Student: The target is a Tubulin/FtsZ GTPase domain-containing protein from Eumetazoa: MREIVHIQAGQCGNQIGAKFWEVISDEHGIDPTGTYHGDSDLQLDRISVYYNEATGGKYVPRAILVDLEPGTMDSVRSGPFGQIFRPDNFVFGLVSS

The starting minibinder is: SRLRQIVRLLRPLVERLLRYTEGFVIEVVREGDNYILYVAYVFKVDGRYLLTEVEIPADSLEALRRAIEAVIRRIDREVAALQ

Co-folded model of the target and the binder:
Amino acid sequence: MREIVHIQAGQCGNQIGAKFWEVISDEHGIDPTGTYHGDSDLQLDRISVYYNEATGGKYVPRAILVDLEPGTMDSVRSGPFGQIFRPDNFVFGLVSS
Amino acid sequence: SRLRQIVRLLRPLVERLLRYTEGFVIEVVREGDNYILYVAYVFKVDGRYLLTEVEIPADSLEALRRAIEAVIRRIDREVAALQ
Repeated sequence: MREIVHIQAGQCGNQIGAKFWEVISDEHGIDPTGTYHGDSDLQLDRISVYYNEATGGKYVPRAILVDLEPGTMDSVRSGPFGQIFRPDNFVFGLVSS
Repeated sequence: SRLRQIVRLLRPLVERLLRYTEGFVIEVVREGDNYILYVAYVFKVDGRYLLTEVEIPADSLEALRRAIEAVIRRIDREVAALQ
């Protein structure tokens, strides 16, 4: 069984990560709501590497998103796939000067 | 759980990246006893962004620890060179 830990942080890291998940979701037939619309067993075999299956047959990225600056998470959530991320995986940075 | 062990090993790397970089991605893929560590991070130097990407395979949890430590040493050297 393949397992993944994925952490993205900061405005640059979260912008890179948001694009990564957009591409991976498109490749695996996952729409912005987390619903699988593909028709390939190969896609389904690979989904479990990148996603956890949640209630209602939704697929949720295995990602931890760290917000180091105000507004980064709002930008991620308002993006094309922003609603796919599990809210519990958002970690807000408390280290501010 | 093995995921918790991986996260614990990553903590010092995460702390370095949080402190010194404008942003980062860390990804560890595990299959059995084999791992791939991927790290990407961005420094801001003289108004420019410098991206570094590192990918290190490891054939054990101990090899993964050594790979993480190697990335930390690289970051520490790069930080020292910027100061």

Tutor: All structures and outcomes here are computed, and none is confirmed by experiment.

Student: Val25, on the binder's first strand, rests against target Gly13 and Ile16. Which way does Val25→Trp shift predicted affinity?

Tutor: Downward. The mutant has no reliable modelled placement, perhaps because tryptophan is too bulky to fit against that target helix. The starting design remains the parent sequence.

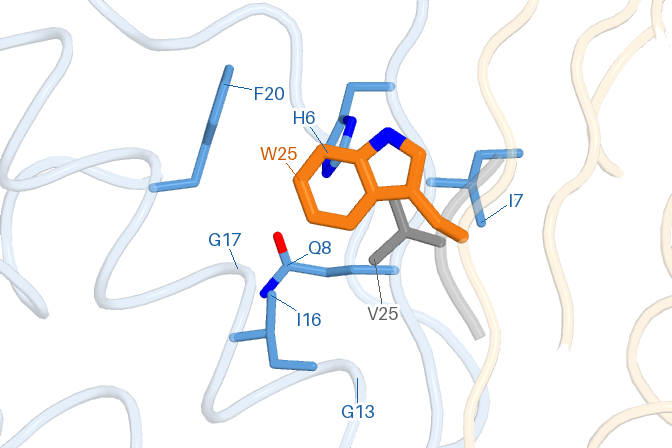
Val25→Trp, with the old side chain gray, the new one orange, and target residues including Gly13 and Ile16 blue. In every panel, a dashed line is a polar contact in that particular model; the description keeps to bonds found in a majority of the models.

Student: On the same strand, Glu27 hydrogen-bonds to target His6. Would Glu27→Arg hurt binding?

Tutor: No, it's predicted to help greatly. Arginine keeps that bond and lies against target Ile4, His6 and Phe20, whose rings may suit its flat guanidinium group. Elsewhere, binder Leu10 meets target Val5, binder Val42 meets target Cys12, and binder Gly32 forms a backbone hydrogen bond with target Met1. This mutant becomes the parent sequence.

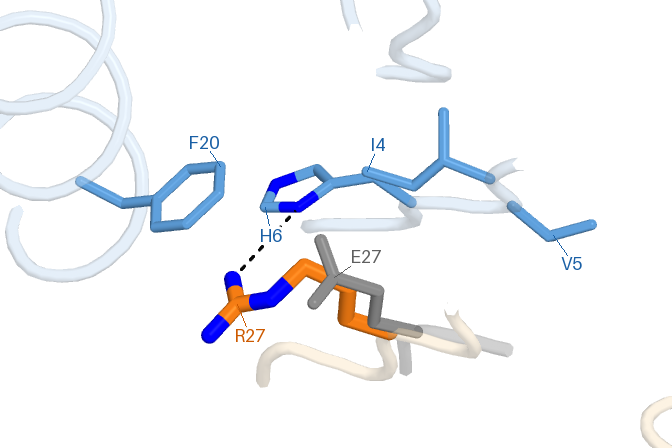
Glu27→Arg beside target Ile4, His6 and Phe20.

Student: Leu3, in the binder's first helix, only grazes target Glu3, Ile4 and Val5. Does Leu3→Met tighten or loosen the modelled complex?

Tutor: It loosens the modelled complex, so leucine stays. Methionine settles against target Glu3, which doesn't explain the decline.

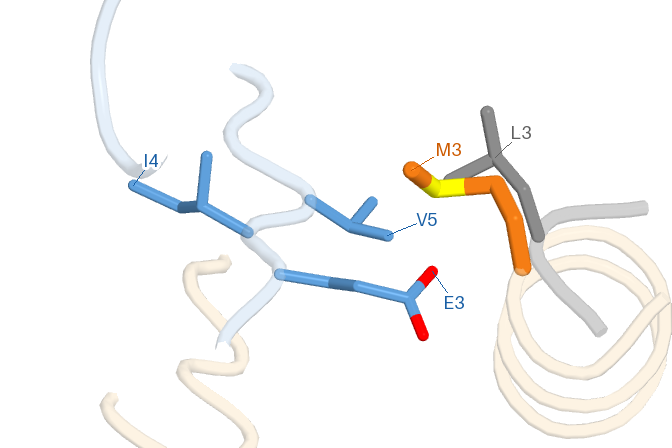
Leu3→Met with target Glu3, Ile4 and Val5.

Student: Binder Val29, on the first strand, touches target Ile4. Where does Val29→Glu move affinity?

Tutor: Neither way; predicted affinity is about unchanged, and valine stays. Glutamate still touches Ile4, probably through its methylene groups, although binder Leu10 and Arg27 lose target Val5 and Ile4, respectively.

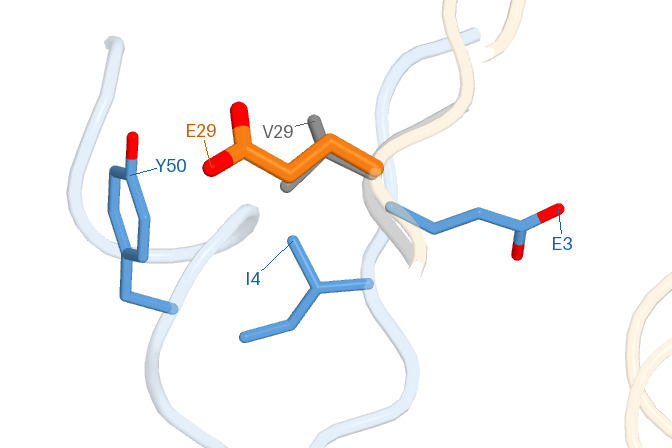
Val29→Glu near target Glu3, Ile4 and Tyr50.

Student: Binder Arg27 contacts target Ile4, His6 and Phe20. Would Arg27→His weaken the binder's hold?

Tutor: Yes, it's predicted to hurt badly, so arginine stays. Histidine keeps the His6 hydrogen bond and Phe20 contact but misses Ile4, while binder Leu10 and Gly32 lose target Val5 and Met1. The shorter side chain may lack the necessary reach.

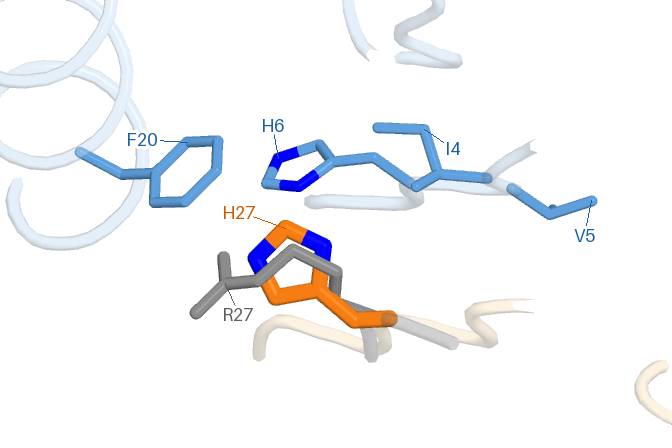
Arg27→His beside target Ile4, His6 and Phe20.

Student: Against those same target residues, does Arg27→Lys make the complex tighter or looser?

Tutor: Much looser in the prediction, with no dependable binding arrangement. Lysine is also positive, which suggests that arginine's shape and hydrogen bonding matter beyond charge. Arg27 stays.

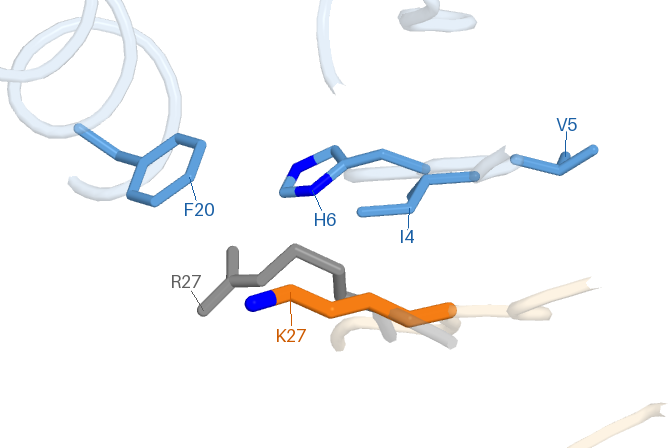
Arg27→Lys with target Ile4, His6 and Phe20.

Student: Gly23, early in the binder's first strand, skims target Ala9, Gly10 and Gly13. In which direction does Gly23→Pro push affinity?

Tutor: Sharply downward, by prediction, and the mutant's position on the target is uncertain. Proline may distort the strand or crowd the target here, so glycine stays.

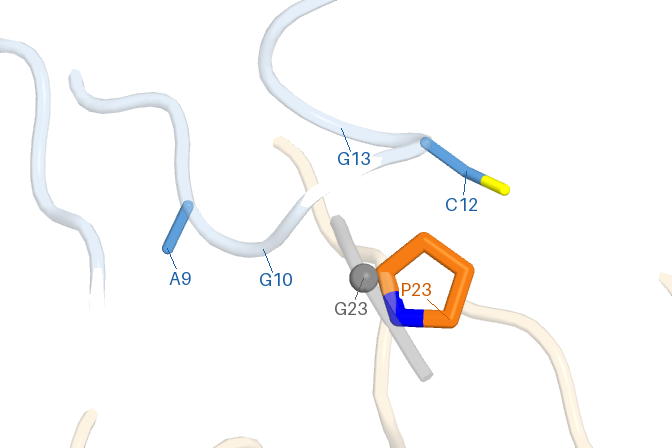
Gly23→Pro near target Ala9, Gly10 and Gly13.

Student: Farther along, binder Arg30 touches target Met1 and makes a salt bridge and a backbone hydrogen bond with target Glu3. Would Arg30→Pro hurt binding?

Tutor: No, it's actually expected to help. Proline gives up those bonds but nestles among target Met1, Arg2, Glu3, Ile4 and Val49. Binder Arg2 and Ile6 gain target Met1, and binder Leu3 gains target Glu3, while binder Leu18, Arg27 and Glu31 lose target Leu68, Ile4 and Arg2, respectively. The compact ring plausibly fits the target's N-terminal loop better. This mutant becomes the parent sequence.

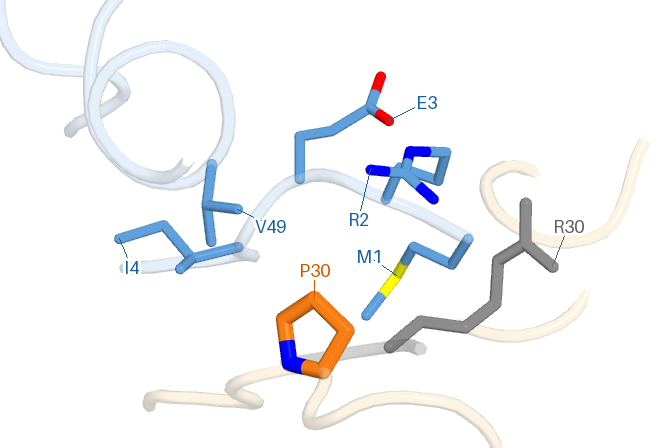
Arg30→Pro with target Met1, Glu3 and Val49.

Student: Leu18, in the binder's first helix, now touches target Leu94. Does Leu18→Ile tighten or loosen the complex?

Tutor: Neither; the modelled complex holds about as well. Isoleucine merely brushes target Leu68, suggesting the Leu94 contact contributes little. Leucine stays.

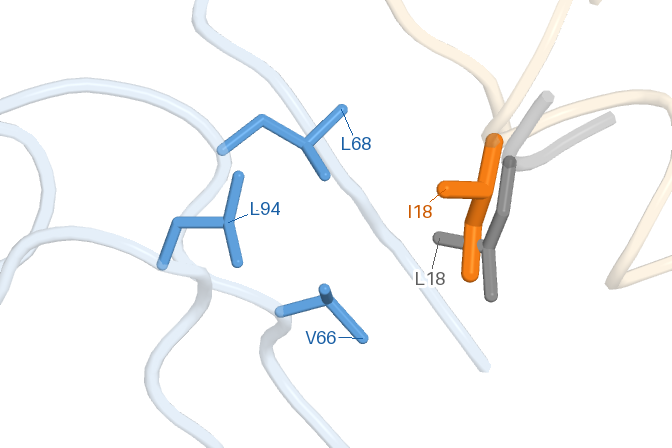
Leu18→Ile near target Val66, Leu68 and Leu94.

Student: Binder Pro30 sits against the target's N-terminal loop and Val49. Which way does Pro30→Met shift affinity?

Tutor: Downward; predicted affinity drops steeply. Methionine touches target Glu3 and restores the backbone bond, and binder Glu31 regains target Arg2. But proline's other contacts vanish, as do those gained by binder Arg2, Leu3 and Ile6. The ring's fit seems worth more than that bond, so proline stays.

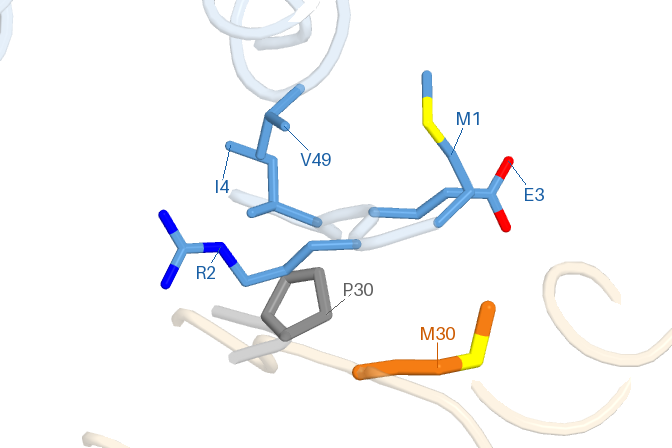
Pro30→Met with target Met1, Glu3 and Val49.

Student: Binder Val29 still leans on target Ile4. Would Val29→Ile harm binding?

Tutor: No, no real effect is predicted. Isoleucine makes the same contact, its extra carbon apparently adding little. Valine stays.

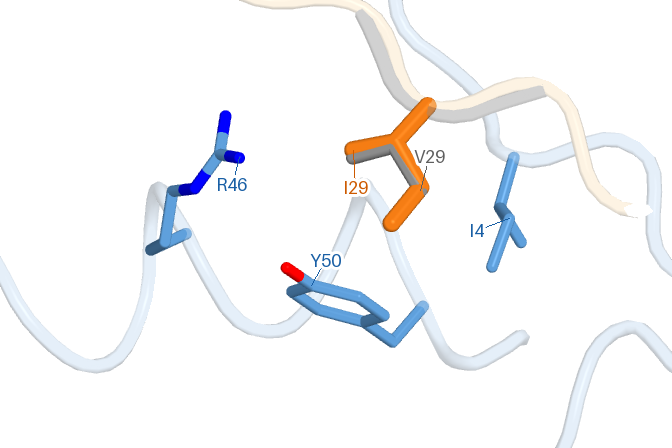
Val29→Ile near target Ile4, Arg46 and Tyr50.

Student: Binder Val25 now touches target Gln8, Gly13 and Ile16. Is the complex tighter or looser with Val25→His?

Tutor: The modelled complex is far looser. Histidine hydrogen-bonds to target His6 and touches Ile16 and Phe20, leaving Gln8 and Gly13. Binder Arg27 regains target Ile4 but loses its own His6 bond, and binder Leu3 and Leu18 lose contacts too. As with tryptophan, a ring may fit poorly here. Valine stays.

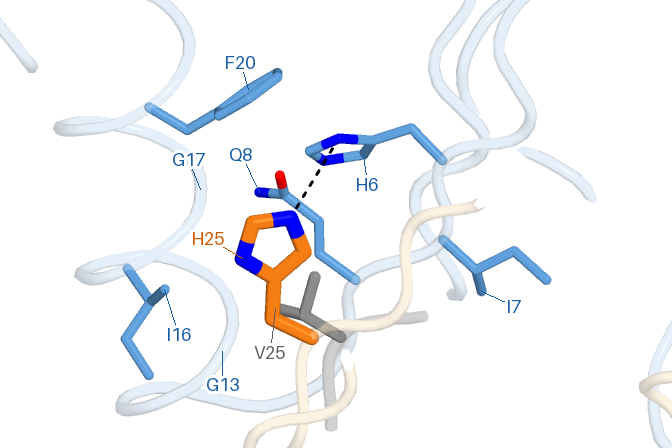
Val25→His beside target His6, Gly13, Ile16 and Phe20.

Student: Glu31, on the binder's first strand, forms a salt bridge with target Arg46. Does Glu31→Ser send affinity up or down?

Tutor: Neither; computed affinity is about the same. Serine makes no lasting target contact, and binder Leu18 loses target Leu94. Competition from water may make the bridge worth little. Glutamate stays.

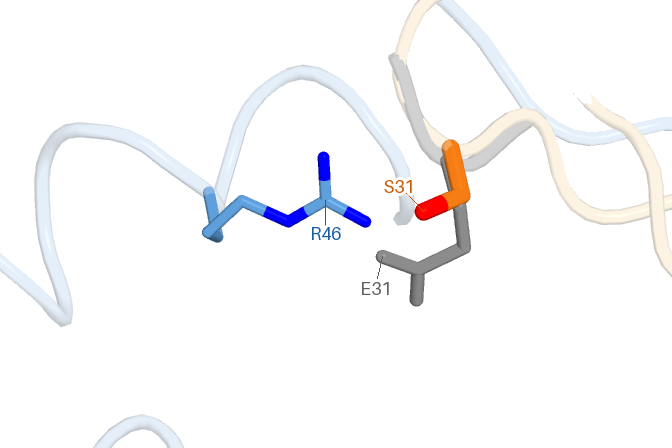
Glu31→Ser with target Arg46.

Student: Ile26, on that binder strand, shares a backbone hydrogen bond with target Ile7. Would Ile26→Phe hurt?

Tutor: No, little change is expected. Phenylalanine keeps the bond and adds packing against Ile7. Binder Arg27 and Val29 gain target Ile4 and Tyr50, but Arg27 loses its bond to target His6, and binder Leu3 and Pro30 lose target Glu3 and Ile4. Gains and losses may cancel. Isoleucine stays.

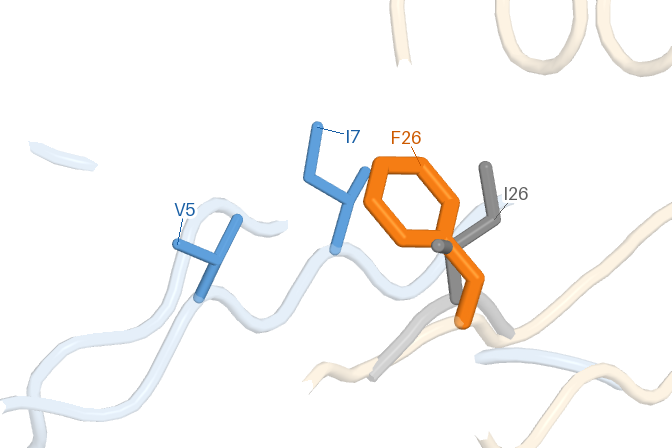
Ile26→Phe beside target Val5 and Ile7.

Student: Glu22, early in the same strand, lightly brushes target Gly10 and Leu68. Does Glu22→Phe tighten or loosen the complex?

Tutor: Neither, in the prediction. Phenylalanine only skirts target Gly10, Cys12 and Glu69, probably burying too little surface to matter. Glutamate stays.

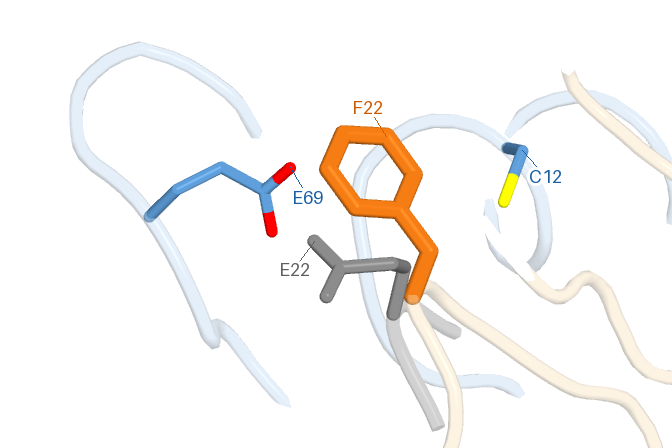
Glu22→Phe near target Cys12 and Glu69.

Student: Leu51, on the binder's third strand, hardly reaches target Ile16. How does Leu51→Ile shift affinity?

Tutor: Predicted affinity stays about level. Isoleucine is similarly marginal against target Cys12 and Ile16, so the position seems peripheral. Leucine is retained.

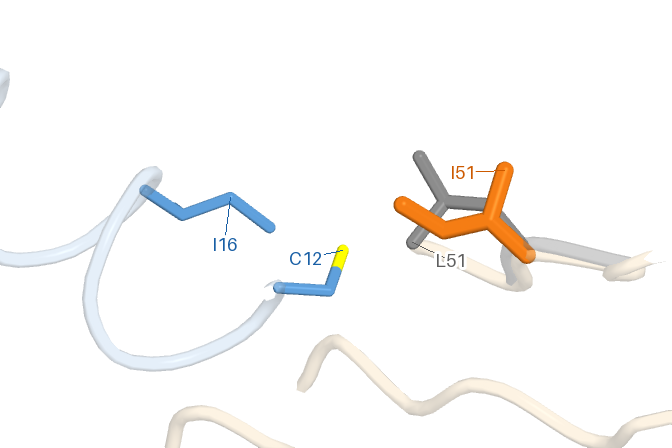
Leu51→Ile with target Cys12 and Ile16.

Student: Binder Glu31 still pairs with target Arg46. Would Glu31→Leu impair binding?

Tutor: No, it's predicted to make little difference. Like serine, leucine finds no stable target partner, again suggesting the salt bridge is dispensable. The parent sequence is unchanged.

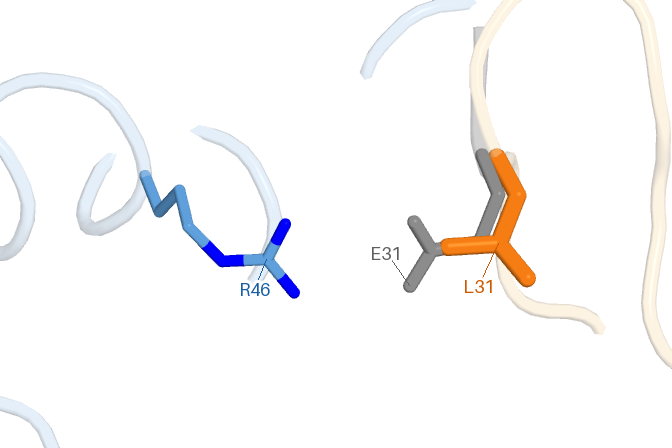
Glu31→Leu with target Arg46.

Student: Phe24, on the binder's first strand, lies against target Ile7 and Ala9, with a backbone hydrogen bond to Ala9. Does Phe24→Glu tighten or loosen the complex?

Tutor: It greatly loosens the modelled complex. Glutamate keeps the Ala9 interactions but loses Ile7. Binder Ile6, Val14 and Leu18 gain target Val5, Ile7 and Leu68, respectively, while binder Arg2 and Val28 lose target Met1 and binder Leu10 loses target Val5. A charge probably suits this nonpolar patch poorly. Phenylalanine stays.

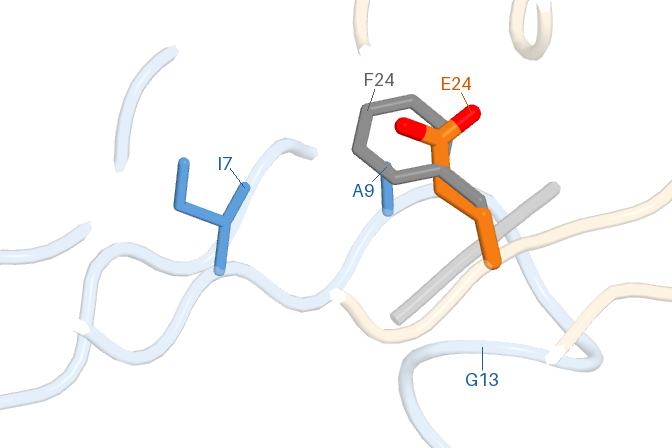
Phe24→Glu beside target Ile7, Ala9 and Gly13.

Student: Which design comes out best overall?

Tutor: The one carrying Glu27→Arg and Arg30→Pro, predicted to bind far better than the start: SRLRQIVRLLRPLVERLLRYTEGFVIRVVPEGDNYILYVAYVFKVDGRYLLTEVEIPADSLEALRRAIEAVIRRIDREVAALQ

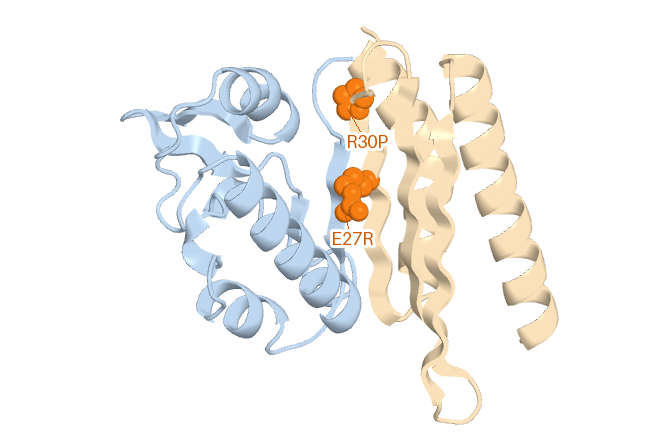
The whole final complex, with the target pale blue, the binder pale orange, and binder Arg27 and Pro30 as orange spheres.

Student: What does this target want from a binder?

Tutor: The predictions favor strand pairing, with the backbones of binder Phe24, Ile26 and Val28 bonded to target Ala9, Ile7 and Val5. Along that binder strand, they favor a nonpolar side chain like phenylalanine at 24 against target Ile7, compact valine at 25 against target Gly13 and Ile16, arginine at 27 against target His6 and Phe20, and proline at 30 against the target's N-terminal loop and Val49.

Binder positions 18, 22, 26, 29, 31 and 51 tolerate the edits tried without clear gain. The predictions argue against methionine at 3 or 30, proline at 23, glutamate at 24, bulky rings at 25, and replacing Arg27, even with lysine.